The target is a DUF2911 domain-containing protein from an unclassified member of the Acidobacteriota. Its binding site is a patch of β-strands bordered by loops, and the design facing it was an 84-residue minibinder that made contact through two helices. All structures and binding effects described here were computed, not measured.

Target sequence: MMMKRIAIAAVACGLAAPAFAQNNLRDEVTATVAGKAVAIEYGRPSLKGRDMLAQADIGKPWRMGADAATSLKTEADLTFGAVSVPKGEYILKATKVADNQWQLNVLSKADNSKVADIPLTASKLDTSQETFTIDLKGDKEKGEFSMAWGSTALKASFTGK

Starting binder sequence: QEEEKEEEEGGGFSEEELREMEEYLKTQLRRQWAILLVLNEMAEEAEDNPKIRKELVREYKKLQPIFNITQQAYYKVMEKLAGQ

This is the structural model for those sequences.
């Protein structure tokens, strides 16, 4: 069964359409794991000549996007190796912990308290990813989270139940 | 004679000492994170062996707070260096 990847379907609805409504790219990526929905909604900034993740400061949580916070909604209880994220709604951030070492931070949407920090596997991209991109894949109970920007790709595998 | 008091004003670290601490803590962060990453991968790979998986999760949970403390120490050293 092919996983659905939702591309932005932006339809301009008029000549007087505000140019500023077209300036903020946001996307929602979804997957099904164990028959349950997992969705991330995020902003998609461009590098504009900088390799942002490679140049990121160690220890500064980053919103994983632009403008409004990056959100995770999951109907499944997720397990990323040794780390559990119960079903619910969360805010996601990413923190560089050392060169080529990143963690995915899961925060409570209600009070921003830390729920989990998930190790991310880093790899280098030969072709720069200009626009920040998050992807989710699901196959039965298994899933994969990934994100890419500039020369950096980060991944984490998970299971849902 | 009884005036062997350490100066608290100078009880901060010199820039050279802070740079040595920075390198030490950075090295510890790399090592500890690598262990956390491998433990996480091993726990994922052990999904069909709950006893082994439970032990791997336990070891991960033991190291995680140590990494967090090392990370906090690193940030404080970097904050002090930025104030130089």
């Amino acid at each position: 069964m092919m996983m659905k990847r939702i591309a932005i379907a932006a339809v301009a609805c008029g000549l007087a359409a505000p140019a500023f409504a077209q300036n903020n790219l946001r996307d929602e990526v979804t997957a099904t794991v164990a028959g349950k929905a997992v969705a991330i909604e995020y902003g998609r900034p461009s590098l504009k000549g900088r390799d942002m993740l490679a140049q990121a400061d160690i220890g500064k949580p980053w919103r994983m996007g632009a403008d409004a916070a990056t959100s995770l909604k999951t109907e499944a209880d997720l397990t990323f190796g040794a780390v559990s994220v119960p079903k619910g709604e969360y805010i996601l951030k990413a923190t560089k912990v050392a060169d080529n070492q990143w963690q995915l931070n899961v925060l409570s949407k209600a009070d921003n308290s830390k729920v989990a920090d998930i190790p991310l596997t880093a790899s280098k991209l030969d072709t720069s990813q200009e626009t920040f991109t998050i992807d989710l894949k699901g196959d039965k109970e298994k899933g994969e989270f990934s994100m890419a920007w500039g020369s950096t790709a980060l991944k984490a595998s998970f299971t849902g139940k | 004679q009884e005036e062997e008091k350490e100066e608290e004003e100078g009880g901060g670290f010199s820039e050279e000492e802070l740079r040595e601490m920075e390198e030490y803590l950075k090295t510890q962060l790399r090592r500890q994170w690598a262990i956390l990453l491998v433990l996480n991968e091993m726990a994922e790979e052990a999904e069909d062996n709950p006893k082994i998986r439970k032990e791997l999760v336990r070891e991960y949970k033991k190291l995680q707070p140590i990494f967090n403390i090392t990370q906090q120490a690193y940030y404080k050293v970097m904050e002090k260096l930025a104030g130089q």

At the outset, the binder's first helix placed R30, W33 and L37 against the target's strands, while N40 hydrogen-bonded to the backbone of target F80 and A82. The second helix supplied R53, V57 and Y60 around target G81 to V83, with F67 and Y75 farther along. Each round changed the binder alone and was compared with the best design so far.

## Round 1: N40Q+Y60N

N40Q+Y60N was flagged for a possible large loss of predicted affinity. Besides its hydrogen bonds, binder N40 had touched target G81 and P119, while binder Y60 had covered target A82, V83 and P119. Glutamine moves the amide farther out and asparagine cannot replace a broad ring, so either may have spoiled the fit. No reliable bound structure emerged, and the starting design was kept.

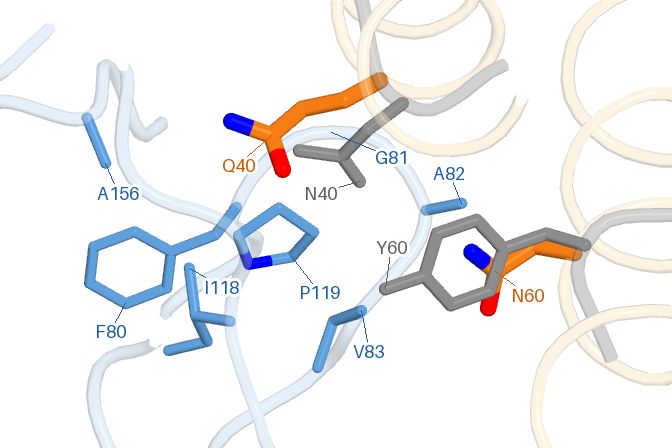
N40Q+Y60N is shown near target F80, G81, A82, V83 and P119, with old side chains in gray, new ones in orange and target residues in blue. These views use one predicted model apiece and draw its polar contacts as dashes; the text follows the consensus of the predictions, so the two can differ.

## Round 2: N40D+Y60S

Incorporating N40D+Y60S was predicted to reduce affinity sharply. Aspartate has asparagine's size, but its side chain cannot donate a hydrogen bond to the target's backbone, and serine offers little of tyrosine's packing surface. The binder's placement was again uncertain, so these remain inferences, and the pair was dropped.

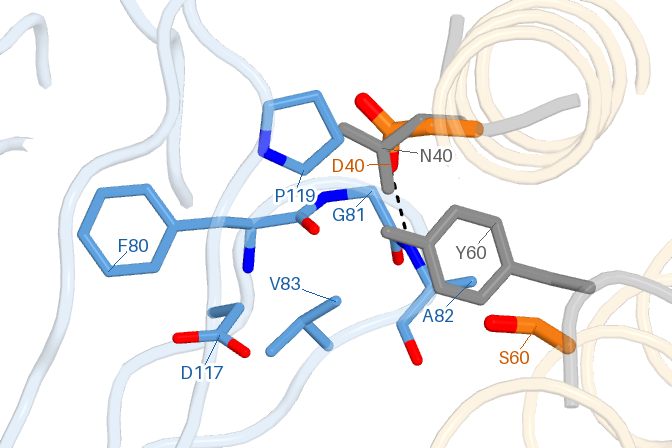
N40D+Y60S is shown beside target F80, G81, A82, V83 and P119.

## Round 3: W33F+D48V

W33F+D48V likely favored complex formation, by a large predicted margin. Phenylalanine kept tryptophan's contacts with target V97, Q101, W102 and P119, giving up Q103. Binder L37 now reached target L120 and T121, and binder R30 leaned on target Q101, although binder Y75 lost its hydrogen bond to target G59.

The smaller ring may have let the first helix settle closer. Loop position 48 had no lasting target contact in either form, but an indirect contribution could not be excluded. Both substitutions were carried forward.

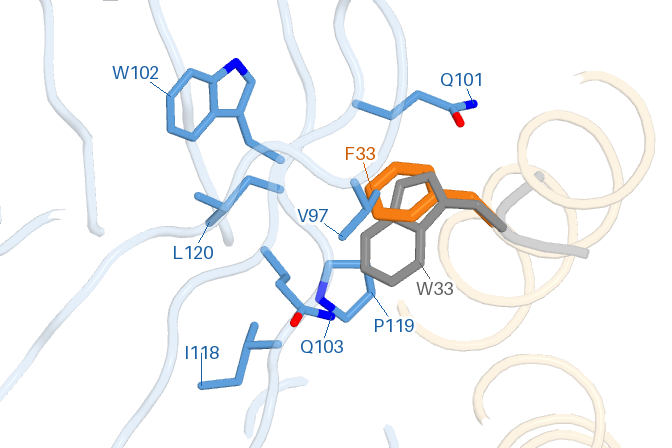
W33F is shown among target V97, Q101, W102, Q103 and P119.

## Round 4: R30K+L37M

R30K+L37M raised a flag for a possible loss of modelled affinity. In the best design so far, binder R30 had formed a salt bridge with target D99 and a backbone hydrogen bond with target Q101, and lysine kept neither despite its positive charge. Methionine preserved leucine's packing against target P119, L120 and T121, which made position 30 the likelier cause. Binder E41 and E44 also lost polar contacts, and the pair was discarded.

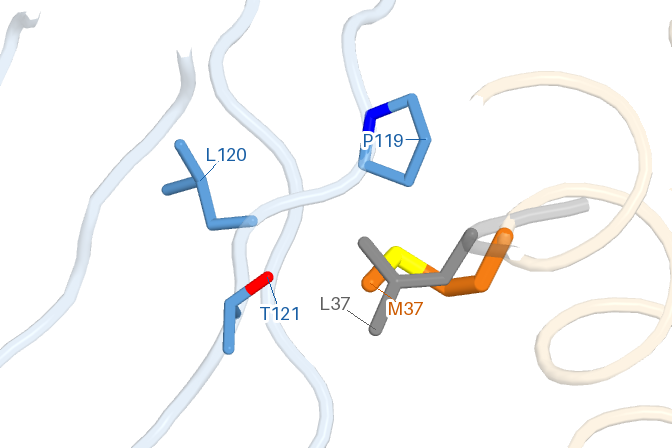
L37M is shown against target P119, L120 and T121.

## Round 5: F33M+E44P

Incorporating F33M+E44P was expected to reduce affinity greatly. Methionine on the first helix held on to target Q101 and P119 but missed V97 and W102. Binder E44 had hydrogen-bonded to the backbone of target G81 and formed a salt bridge with target K142, whereas proline made no stable contact. Proline also tends to break helices, so either change could have done the damage. Neither was kept.

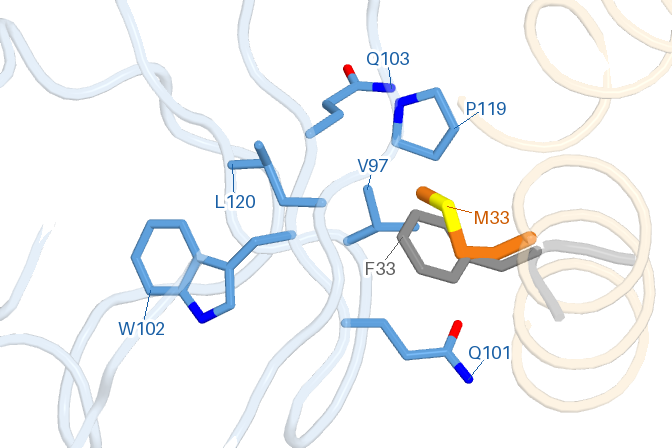
F33M is shown near target V97, Q101, W102 and P119.

## Round 6: N40S+Y75N

N40S+Y75N likely favored complex formation in the predictions. Serine retained the hydrogen bonds to the backbone of target F80 and A82 while no longer packing against G81. A small hydroxyl plausibly suits a spot so close to the target's main chain.

On the second helix, asparagine only grazed target G59, where tyrosine had rested, and binder L37 lost target L120 and T121. The contacts therefore did not explain the gain, but this pair joined the best design so far.

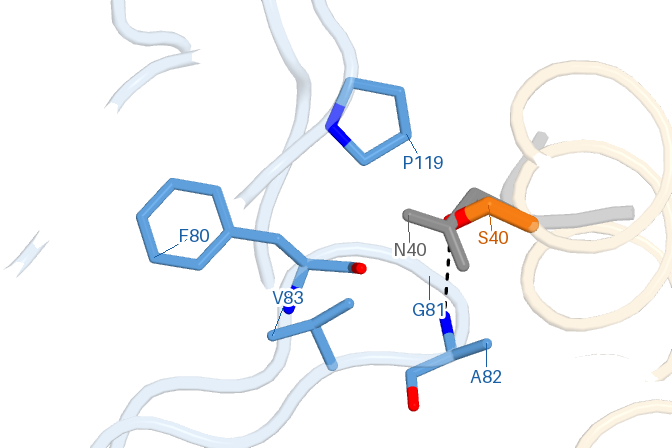
N40S is shown beside target F80, G81 and A82.

## Round 7: F33V+A34I

The flag on F33V+A34I was a possible steep drop in computed affinity. Valine touched target V97, Q101 and Q103 but lost W102 and P119, probably being too short to span the patch. Isoleucine, like alanine before it, merely brushed target Q101, and binder R30 lost its backbone hydrogen bond to that residue. The variant was set aside.

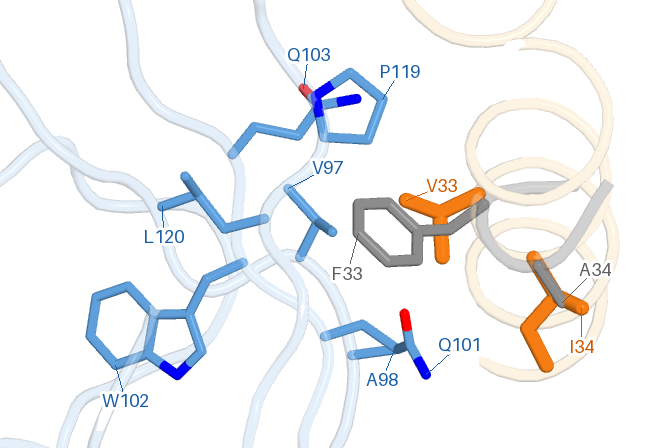
F33V+A34I is shown near target V97, Q101, W102, Q103 and P119.

## Round 8: F33Y+A34L

Incorporating F33Y+A34L was predicted to cut affinity heavily. Tyrosine kept all of phenylalanine's packing and added hydrogen bonds to the backbone of target W102 and L120, while leucine hardly met target Q101. Binder R30 again lost its backbone hydrogen bond.

The added hydroxyl or the bulkier neighbor may have shifted the helix, though the contacts left the size of the loss unexplained. New hydrogen bonds did not guarantee a better design, and the pair was dropped.

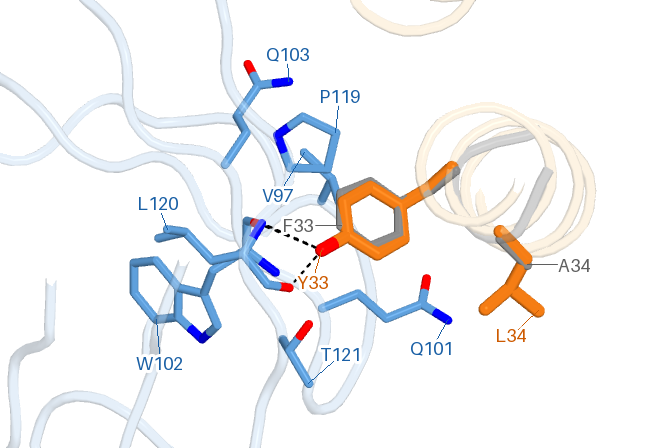
F33Y+A34L is shown with target V97, Q101, W102, P119 and L120.

## Round 9: S40Y+N75H

S40Y+N75H likely disfavored complex formation, and strongly so in the modelling. Binder S40 had sat within hydrogen-bonding reach of target F80 and A82, where a tyrosine ring probably had no room. Binder N75 had been only marginally in contact with target G59. With no dependable bound structure to confirm the cause, the variant was left behind.

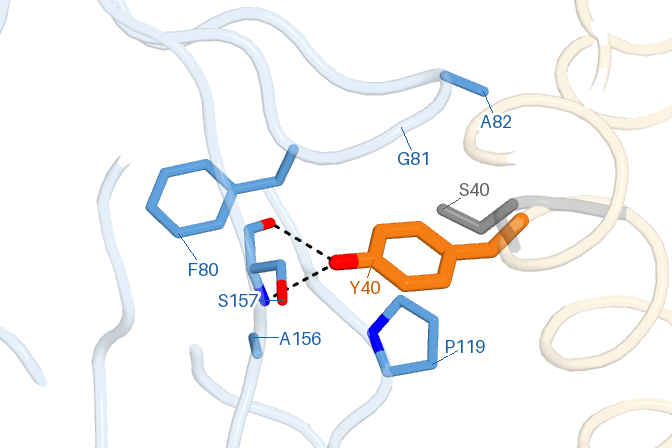
S40Y is shown near target F80, G81, A82 and P119.

## Round 10: R30I+F33H

R30I+F33H was flagged as possibly neutral for predicted affinity. Isoleucine kept the backbone hydrogen bond to target Q101 and added packing on A98, suggesting that position 30 did not strictly need a charge. Histidine lay against target V97, Q101 and P119 and hydrogen-bonded to Q101 and the W102 backbone. Its flat ring may have stood in for phenylalanine's, but the best design so far was unchanged.

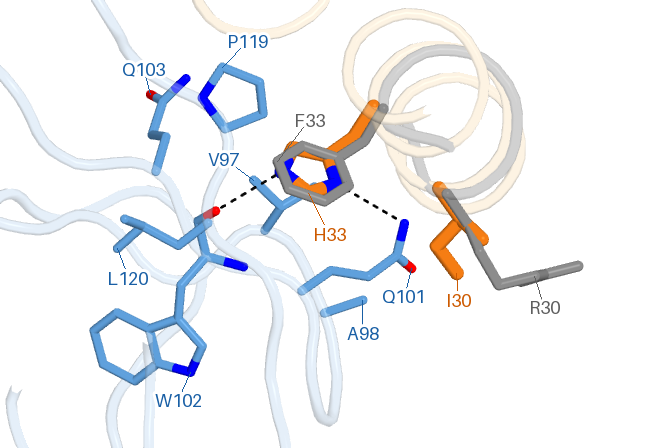
R30I+F33H is shown beside target V97, A98, Q101, W102 and P119.

## Round 11: F33L+Q64H

Incorporating F33L+Q64H was computed to reduce affinity substantially. Leucine reached every target residue that phenylalanine had, plus Q103. On the second helix, histidine packed against and hydrogen-bonded to target D117, which glutamine had only skimmed. These contacts did not account for the loss, although a branched side chain may fill the space less well than a ring. Neither substitution was retained.

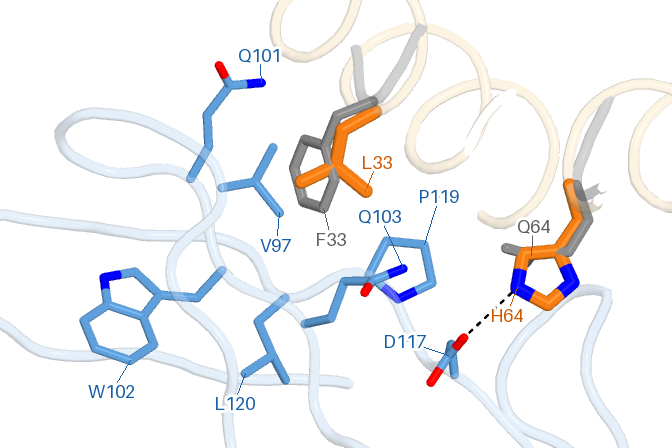
F33L+Q64H is shown with target V97, Q101, W102, Q103, D117 and P119.

## Round 12: R30Y+F33Q

R30Y+F33Q likely disfavored complex formation, according to the predictions. Tyrosine rested on target A98 and Q101 but lacked the backbone hydrogen bond that arginine had made. Glutamine hydrogen-bonded to the backbone of target W102 yet stopped packing on W102 and P119, plausibly a poor trade on a partly nonpolar surface. The pair was discarded.

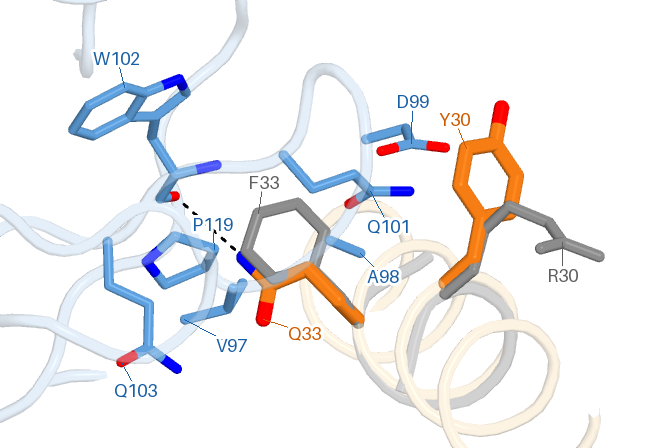
R30Y+F33Q is shown near target V97, A98, Q101, W102 and P119.

## Round 13: L37M+E44A

The flag on L37M+E44A was for little or no change in modelled affinity. Methionine kept target P119 and added L120, supporting the idea that it had not caused the loss in round 4. Binder E44 by now only grazed target G81 and S157, so alanine removed little, although binder E47 lost a salt bridge with target K142. The variant was not adopted.

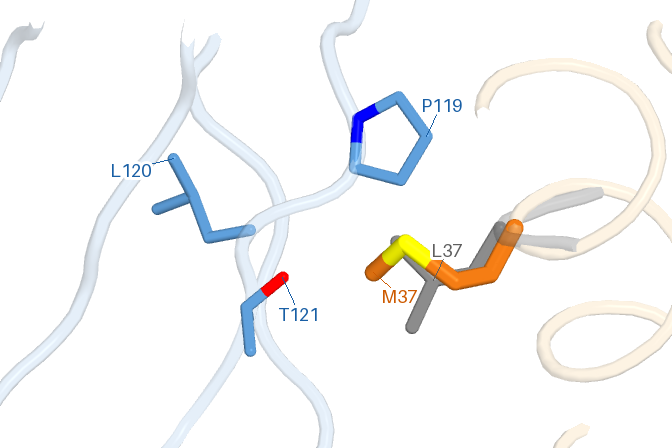
L37M is shown next to target P119, L120 and T121.

## Round 14: F33H+Y60E

Incorporating F33H+Y60E was expected to reduce affinity severely. Because histidine had been tolerated alongside R30I, suspicion fell on Y60E, which replaced the ring covering target A82, V83 and P119 with a charged side chain ill suited to nonpolar neighbors. The binder could not be placed with confidence, and the pair was dropped.

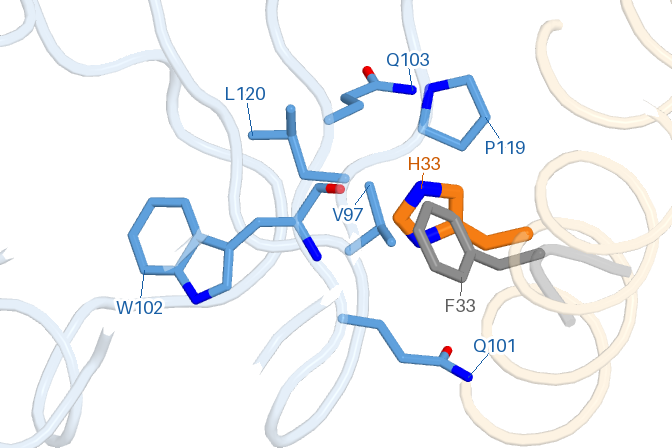
F33H is shown near target V97, Q101, W102 and P119, with the variant laid onto the earlier design's pose.

## Round 15: F33I+S40E

F33I+S40E likely disfavored complex formation, with a large predicted loss. Isoleucine removed the ring that had spanned target V97 to P119, while glutamate put a long, charged side chain where serine had bonded to the backbone of target F80 and A82. Either could explain why no trustworthy bound structure appeared. Neither was carried forward.

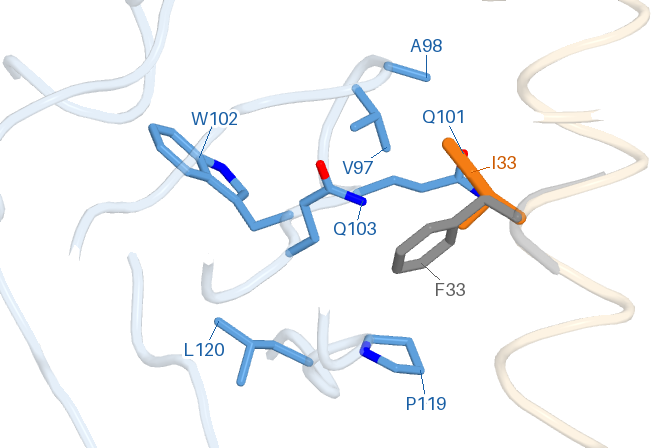
F33I is shown near target V97, Q101, W102 and P119, with the variant superposed on the earlier design's pose.

## Round 16: L37Y+Y74V

L37Y+Y74V was flagged as a possible tie in computed affinity. Tyrosine at position 37 kept target P119 and added packing and a hydrogen bond with T121, while valine on the second helix gave up the contact with target I58. The effects may have canceled, or both positions may simply be tolerant. The best design so far stayed in place.

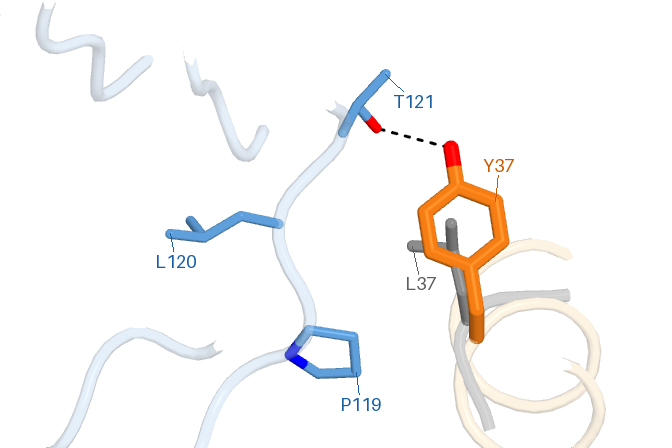
L37Y is shown against target P119, L120 and T121.

## Round 17: V38S+F67L

Incorporating V38S+F67L was predicted to boost affinity. Binder position 38 stayed clear of the target, and leucine only lightly touched target V97 and Q103, where phenylalanine had packed on V97. Elsewhere, binder L29 gained target V97, binder F33 gained target Q103, and binder Y60 hydrogen-bonded to the backbone of target D117.

Less bulk at position 67 may have let the helices seat better, although similar added contacts had appeared in rounds without a gain. Both substitutions were carried forward.

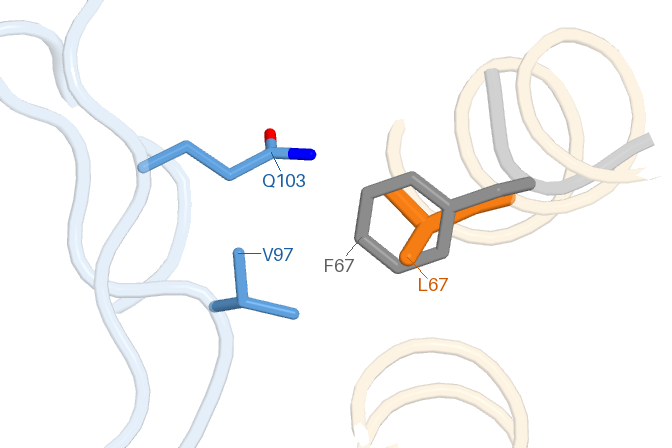
F67L is shown beside target V97 and Q103.

## Round 18: Y60F+Q71L

Y60F+Q71L likely disfavored complex formation, by a wide modelled margin. Phenylalanine retained the ring but lacked the hydroxyl that presumably bonded to target D117, and leucine replaced a polar side chain resting on target G59. Earlier designs had been placed confidently without the D117 bond, so its removal may not be the whole explanation. This variant had no reliable placement and was discarded.

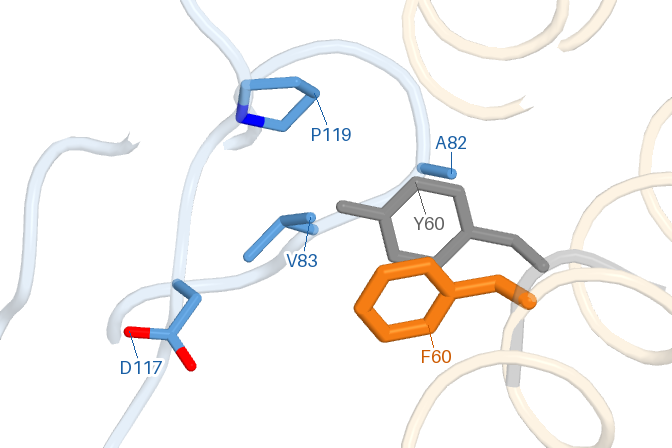
Y60F is shown near target A82, V83, D117 and P119, with the variant laid onto the earlier design's pose.

## The final design and its target

The best design overall came from round 17 and carried W33F+V38S+N40S+D48V+F67L+Y75N. Its interface was modelled with confidence, and its predicted binding was far better than the starting design's.

Final binder sequence: QEEEKEEEEGGGFSEEELREMEEYLKTQLRRQFAILLSLSEMAEEAEVNPKIRKELVREYKKLQPILNITQQAYNKVMEKLAGQ

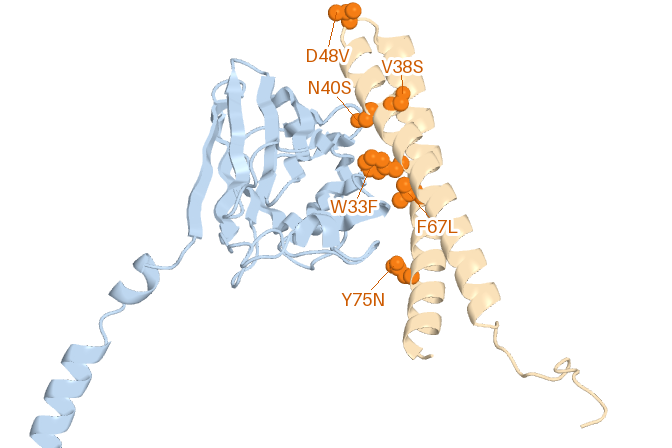
The final complex is shown with the target in pale blue, the binder in pale orange and the side chains that differ from the start as orange spheres.

Substitutions always came in pairs, so preferences at single positions are inferences. The predictions favored an interface carried by binder positions 33, 40 and 60. Position 33 did best with a modest, flat ring across target V97, Q101, W102 and P119, ideally phenylalanine, with histidine tolerated in one pairing. Position 40 suited a small hydrogen-bond donor, such as serine, facing the backbone of target F80 and A82. Position 60 called for tyrosine over target A82, V83 and P119, as every variant replacing it lost a reliable placement.

Around these, the predictions favored keeping the backbone hydrogen bond from binder position 30 to target Q101, and accepted leucine, methionine or tyrosine at position 37 over target P119. They argued against aliphatic side chains at position 33, bulk at 34, large or acidic residues at 40 and proline at 44, and against assuming that more contacts make a better design.